# Mutating a minibinder against a Pontibacter thioredoxin family protein

The target was a thioredoxin family protein from Pontibacter, possibly a single domain of it. Its binding site combined helices, strands and loops, with charged side chains among hydrophobic ones.

Target sequence: MQKTGNLTTIHNATDADLRQLLYKHDLVIVKFTDKECKVCKALAPSFEALARQTAYNEVLFLRMDANENPVSRKEVKVSSTPFIATYHKAVLLDCGLVSTREEITRMLTRLLEQKA

The starting minibinder, 77 residues long: SAEAEAEREAIYIRRQLYELYREIEANGNKYDRSRYRRAKYLLRRAKRLKRRSPEKKEIAKANIQDAEELIERLESN

A model of the two together, with the target as the first chain:
Amino acid sequence: MQKTGNLTTIHNATDADLRQLLYKHDLVIVKFTDKECKVCKALAPSFEALARQTAYNEVLFLRMDANENPVSRKEVKVSSTPFIATYHKAVLLDCGLVSTREEITRMLTRLLEQKA
Amino acid sequence: SAEAEAEREAIYIRRQLYELYREIEANGNKYDRSRYRRAKYLLRRAKRLKRRSPEKKEIAKANIQDAEELIERLESN
């Protein structure tokens, strides 16, 4: 299944719908955040800007609250926020704490390298 | 090692569920005996992983739930 690019930028995902999204989209990046995370707020404009870039049209950009989604948080072992996880064909490829746009871009580059 | 084998099994099951999900959707969720047997097979493997590899318990639970959903979709169509 090929979906068009991410036209609405970023989808807010939950434990209820993450795995379905992973099954429908070959390339997915998830940013785990929380309400009191200052770095998350500072990084949000960069994540949004990346989601709009044509280079990433085939990547689904998701945002998940780490406190409201304990199943997903535990599954990827989120230690703190902001935490990024990337998935290729429903399998976790890469994850970690990030603080800069460059770190997110490197993760996106690795994810795009998985395209068949 | 035992951990590496469990990791490979968890990844195998997840990737097979991904492929099966896409096939079922592409065919309108219509019942198909071969796909039904594959979902049952993946369910058995996910249950085995849960029992044999405590460190993969959460991933195995997710795989069980996903396999059960596919079975239900097929049984309903």

The binder's first helix lay against the target's Tyr23, Ala90 and Val91, while its third helix met the target's Arg19. All structures and binding effects here were computed, with nothing measured experimentally.

A script chose the mutations, and each candidate was compared with its parent, the best design up to that point. Below, binder residues are spelled out (alanine 62) and target residues take three-letter names (Arg19).

## Alanine 62 to glutamine

Alanine 62, on the third helix, rested against Arg19. With glutamine there, predicted binding was stronger, and this candidate became the parent. The longer side chain reached Val71 as well, which probably outweighed the loss of a hydrogen bond from arginine 14 to the Ala90 backbone.

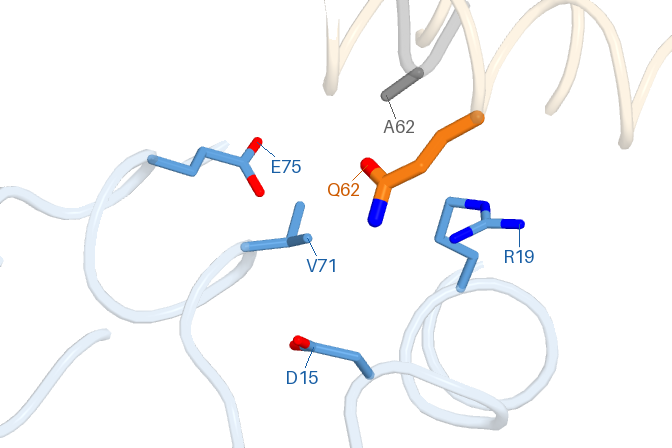
Alanine 62 (old side chain, gray) to glutamine (new, orange), with the target's Asp15, Arg19, Val71 and Glu75 in blue. The close-ups each come from a single predicted structure, whose polar contacts are dashed; the discussion ignores those that don't recur across predictions.

## Glutamine 62 to leucine

That glutamine, touching Arg19 and Val71, next became leucine. The candidate came out ahead in the prediction and was kept. Leucine contacted only Arg19; arginine 14 regained its bond to Ala90, and glutamine 65 lost one to Arg19. A medium-sized hydrophobic group may suit the hydrocarbon stretch of Arg19 better than an amide does.

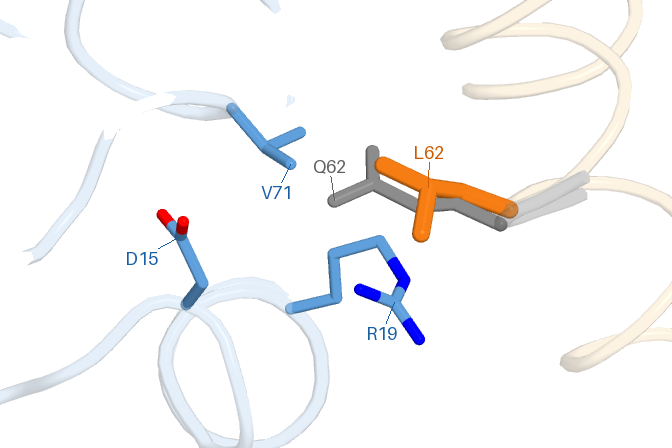
Glutamine 62 to leucine, beside Asp15, Arg19 and Val71.

## Isoleucine 11 to tyrosine, proline 54 to lysine

Isoleucine 11, on the first helix, leaned on Val91, while proline 54, on the third, had no lasting target contact. The pair of mutations was predicted to be beneficial, and both were carried forward.

Tyrosine touched Glu75, Val91 and Leu92 and hydrogen-bonded to Glu75, though arginines 14 and 15 lost their bonds to the target backbone. Lysine stayed off the interface. Either the broader packing or a change in the third helix could have helped.

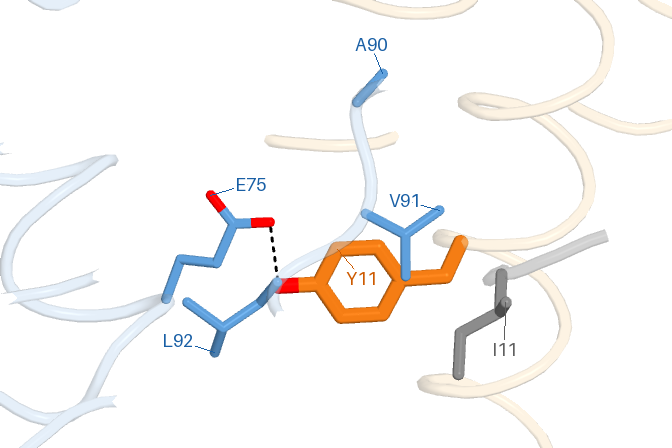
Isoleucine 11 to tyrosine, with Glu75, Ala90, Val91 and Leu92.

## Tyrosine 11 to valine, leucine 17 to methionine, isoleucine 24 to valine

Along the first helix, tyrosine 11 spanned Glu75, Val91 and Leu92, leucine 17 met Tyr23, and isoleucine 24 made no consistent contact. The triple mutant was predicted to bind better and became the parent.

Valine 11 kept only Val91, methionine stayed on Tyr23, and valine 24 remained unengaged. Elsewhere, isoleucine 59 and leucine 62 settled onto Val71, arginine 14 recovered its Ala90 bond, and arginine 15 was no longer near the like-charged Lys89. The binder may have seated better overall, but no single mutation could be credited.

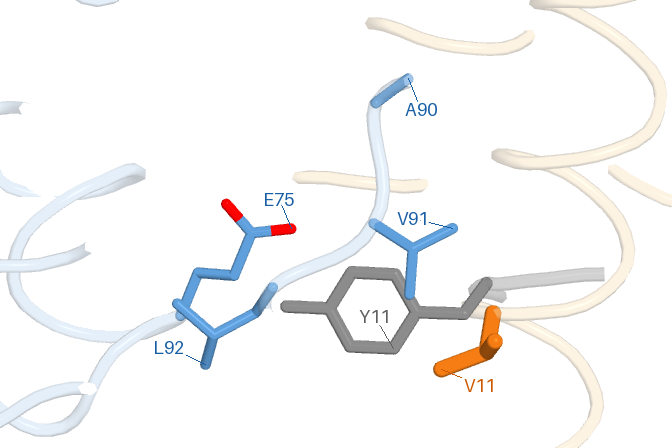
Tyrosine 11 to valine, with Glu75, Ala90, Val91 and Leu92.

## Glutamate 55 to arginine

On the third helix, glutamate 55 held Lys74 through a salt bridge and a backbone hydrogen bond. Predicted binding was weaker with arginine, so the parent stayed. The new side chain only grazed Lys74, plausibly because an attractive charge had become a repulsive one.

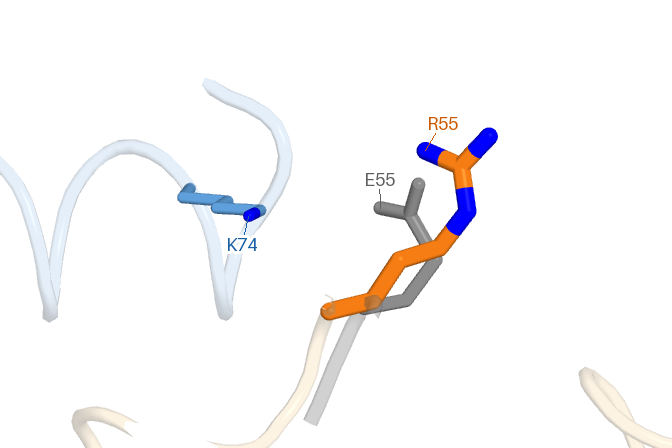
Glutamate 55 to arginine, next to Lys74.

## Arginine 14 to valine

Arginine 14, on the first helix, formed a salt bridge with Glu75, lay against Ala90 and bonded to its backbone. Valine was predicted to be neutral and was not adopted. It retained just the Ala90 packing, while glutamate 58 picked up Val71. Arginine's polar contacts may have gained little over interacting with water.

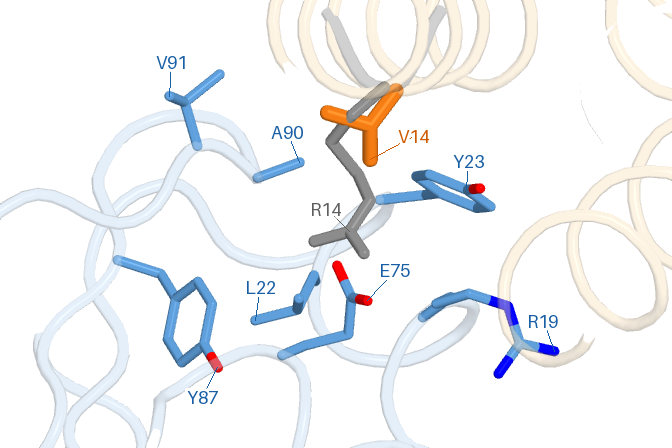
Arginine 14 to valine, among Arg19, Tyr23, Glu75, Ala90 and neighboring target residues.

## Arginine 14 to alanine

The same arginine, with its links to Glu75 and Ala90, was cut back to alanine. This candidate finished about level with the parent in the prediction, and the parent was retained. Alanine merely brushed Tyr23 and Ala90, and glutamate 58 again met Val71. Together with valine, it suggested that a well-connected side chain can be dispensable.

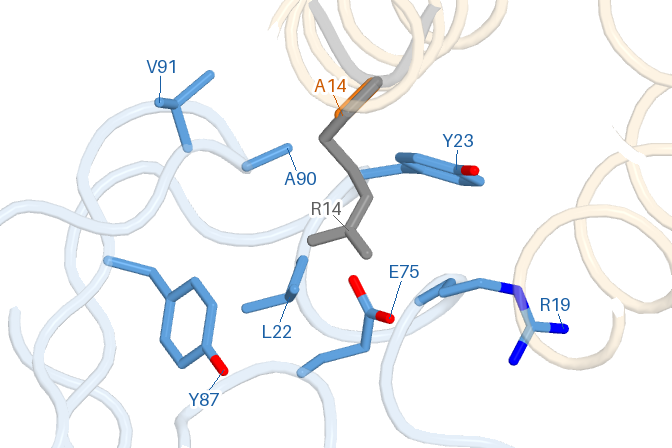
Arginine 14 to alanine, with target residues including Tyr23, Glu75 and Ala90.

## Leucine 62 to tyrosine

Leucine 62 sat against Arg19 and Val71. Tyrosine in its place was predicted to weaken binding greatly and was discarded. It found no stable target contact, and glutamate 55 lost its backbone bond to Lys74. The ring was probably too large for the space and displaced the binder.

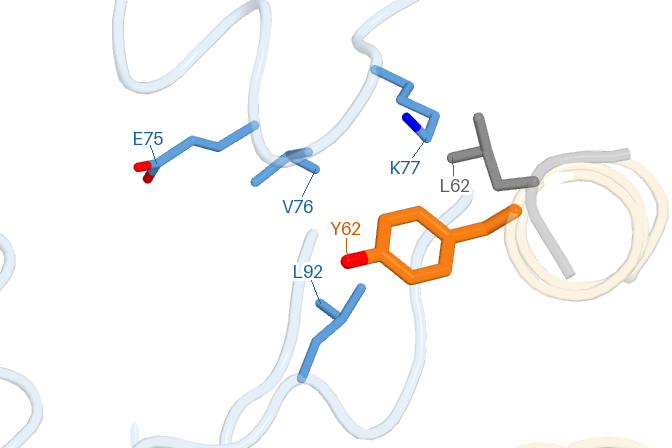
Leucine 62 to tyrosine, with the old binder overlaid on the new pose near Glu75, Val76, Lys77 and Leu92.

## Leucine 62 to aspartate

Aspartate then replaced the leucine lying on Arg19 and Val71. This candidate fell far behind in the prediction and was dropped. Aspartate did form a salt bridge with Arg19, but neither it nor isoleucine 59 packed against Val71, and hydrogen bonds to Lys74 and Gln20 disappeared. A charge pair apparently could not replace hydrophobic packing here.

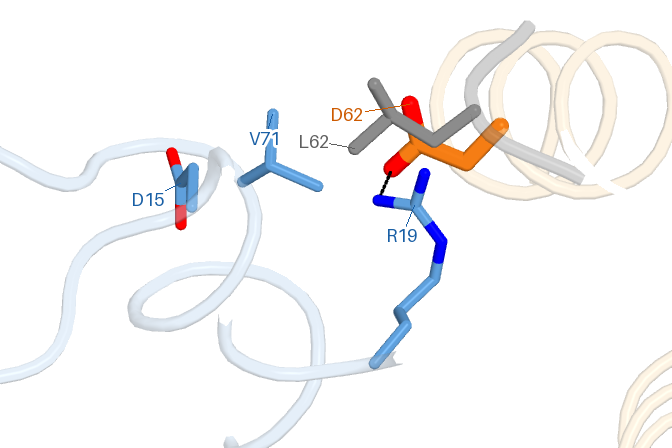
Leucine 62 to aspartate, beside Asp15, Arg19 and Val71.

## Methionine 17 to leucine, asparagine 63 to glutamate

Methionine 17 contacted Tyr23, and asparagine 63, on the third helix, lightly touched Arg19 and Tyr23. The combination was predicted to be deleterious and was not kept. Leucine still met Tyr23, as arginine 14 now did, while glutamate made no persistent contact. These small shifts did not explain the result.

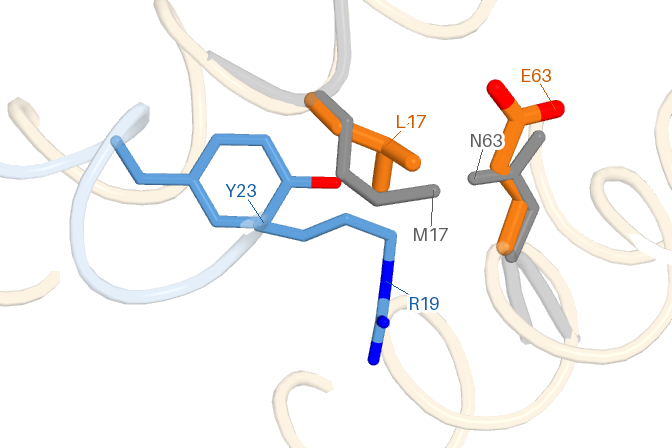
Methionine 17 to leucine and asparagine 63 to glutamate, with Arg19 and Tyr23.

## Glutamate 25 to proline, leucine 62 to isoleucine

Glutamate 25, on the first helix, skimmed Lys24, while leucine 62 rested on Arg19 and Val71. Predicted binding was far weaker, leaving the parent in place. The candidate could not be reliably positioned on the target. Proline may have disrupted its helix, or isoleucine's branching may have fitted poorly; the two effects could not be separated.

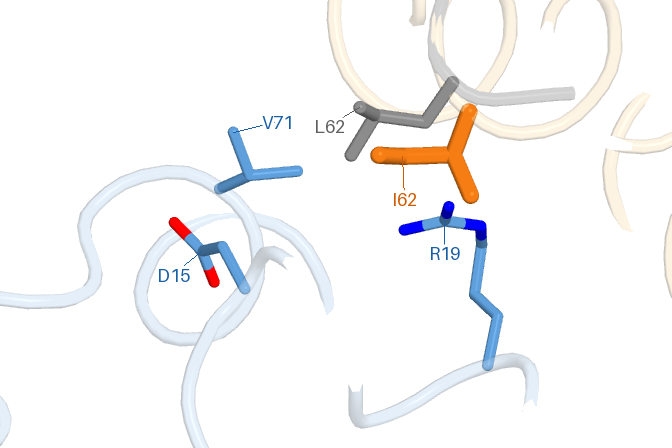
Leucine 62 to isoleucine, overlaid on the parent's pose with Asp15, Arg19 and Val71.

## Aspartate 66 to isoleucine

From the third helix, aspartate 66 nestled against Arg19 and Tyr23, forming a salt bridge to Arg19 and hydrogen bonds to Gln20 and Tyr23. The isoleucine candidate was predicted to bind much worse and was rejected. No dependable binding arrangement emerged, likely because a hydrocarbon side chain cannot sustain that polar network.

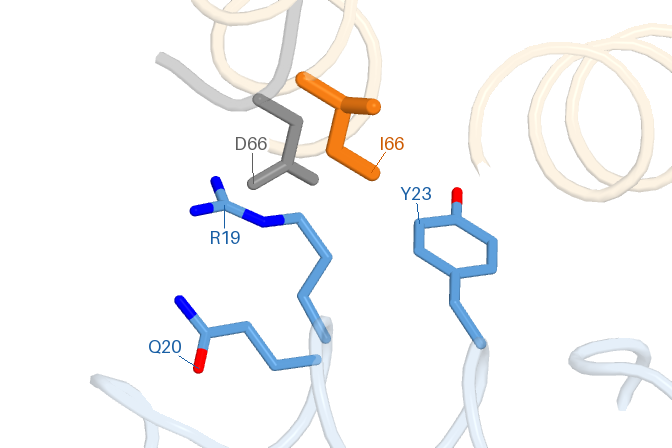
Aspartate 66 to isoleucine, with Arg19, Gln20 and Tyr23.

## Glutamate 55 to phenylalanine, glutamine 65 to phenylalanine, arginine 73 to glutamate

All three positions lay on the third helix: glutamate 55 paired with Lys74, glutamine 65 had no regular partner, and arginine 73 just reached Gln20. The candidate came out behind in the prediction and was set aside.

Phenylalanines 55 and 65 made only glancing contact with Lys74 and Arg19, respectively, and glutamate 73 held nothing steadily. Losing the Lys74 salt bridge was a plausible cause, although the other mutations may have contributed.

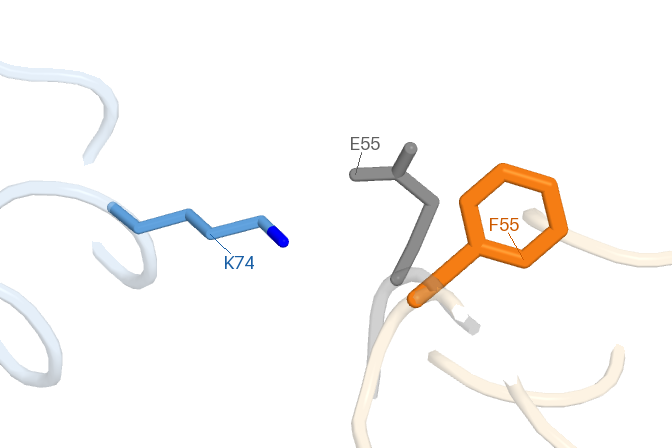
Glutamate 55 to phenylalanine, next to Lys74.

## Glutamate 55 to proline

Here glutamate 55, with its salt bridge and backbone bond to Lys74, was mutated alone. Proline was predicted to be strongly deleterious, so glutamate stayed. The hold on Lys74 vanished, isoleucine 59 left Val71, and aspartate 66 lost its bond to Gln20. New contacts to Tyr23, Lys24 and Gln20 did not compensate. Beyond removing the charge, proline may have altered how the helix sat.

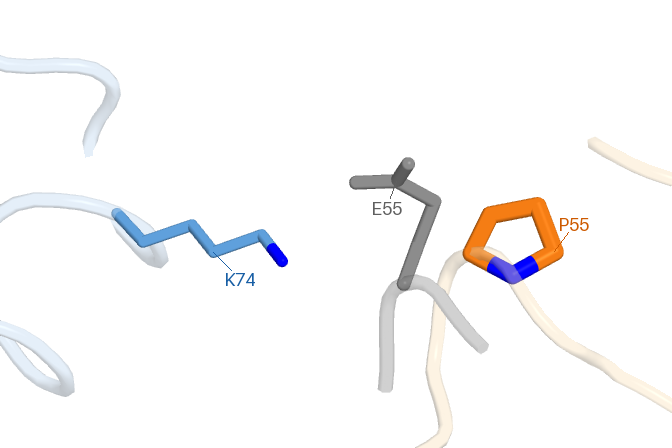
Glutamate 55 to proline, with Lys74.

## Tyrosine 18 to valine, tyrosine 21 to glycine, asparagine 63 to tyrosine

On the first helix, tyrosine 18 lay against Tyr23, Lys89 and Ala90 and hydrogen-bonded to Asp26. Tyrosine 21 touched Gln20 and Tyr23 and bonded to Gln20, while asparagine 63 grazed Arg19 and Tyr23.

The mutations were predicted to weaken binding sharply, and none was kept. The binder's placement became uncertain. Removing both rings from around Tyr23 probably mattered, but glycine's poor helix propensity or the added bulk at position 63 could also have hurt.

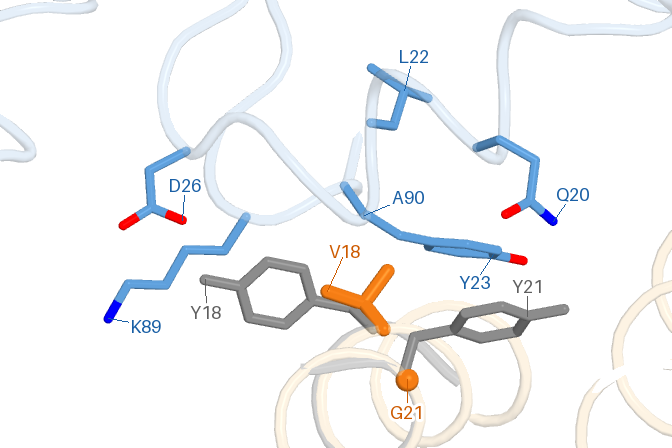
Tyrosine 18 to valine and tyrosine 21 to glycine, overlaid on the parent's pose with Gln20, Leu22, Tyr23, Asp26, Lys89 and Ala90.

## Tyrosine 21 to leucine

This candidate changed only tyrosine 21, the partner of Gln20 and Tyr23. It was predicted to bind far worse and did not replace the parent. No trustworthy placement was found. Hydrophobicity alone seemed insufficient, suggesting that the ring, its hydroxyl or both were important.

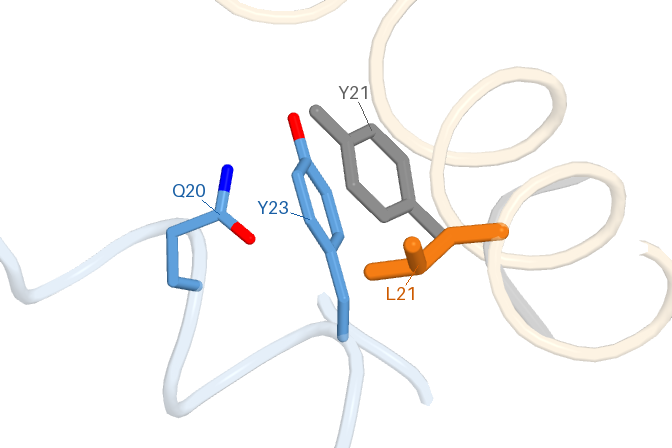
Tyrosine 21 to leucine, overlaid on the parent's pose with Gln20 and Tyr23.

## The best design and what the predictions favored

The fourth candidate was the best overall, with far stronger predicted binding than the starting design. It differed from the start by isoleucine 11 to valine, leucine 17 to methionine, isoleucine 24 to valine, proline 54 to lysine and alanine 62 to leucine, and its interface was modelled with confidence.

Final sequence: SAEAEAEREAVYIRRQMYELYREVEANGNKYDRSRYRRAKYLLRRAKRLKRRSKEKKEIAKLNIQDAEELIERLESN

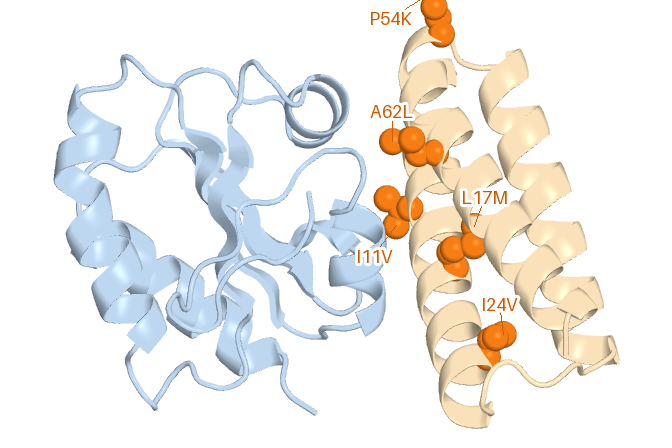
The final complex, with the target pale blue, the binder pale orange and side chains that differ from the start as orange spheres.

The predictions favored a binder that surrounded Tyr23 and engaged its polar neighbors. The clearest preferences were for tyrosine at binder position 21, against Gln20 and Tyr23, and aspartate at 66, linking those residues with Arg19. Tyrosine 18 and arginine 22 also engaged Asp26, though neither was tested alone.

Along the third helix, the predictions preferred a medium-sized hydrophobic residue, leucine, at 62, joining isoleucine 59 on Val71, and glutamate at 55, facing Lys74. Position 14 tolerated smaller side chains, and valine 11 and methionine 17 were supported only as part of a group.

The changes to avoid, by these predictions, were a bulky ring or negative charge at 62, a positive charge or proline at 55, and aliphatic replacements for tyrosine 21 or aspartate 66.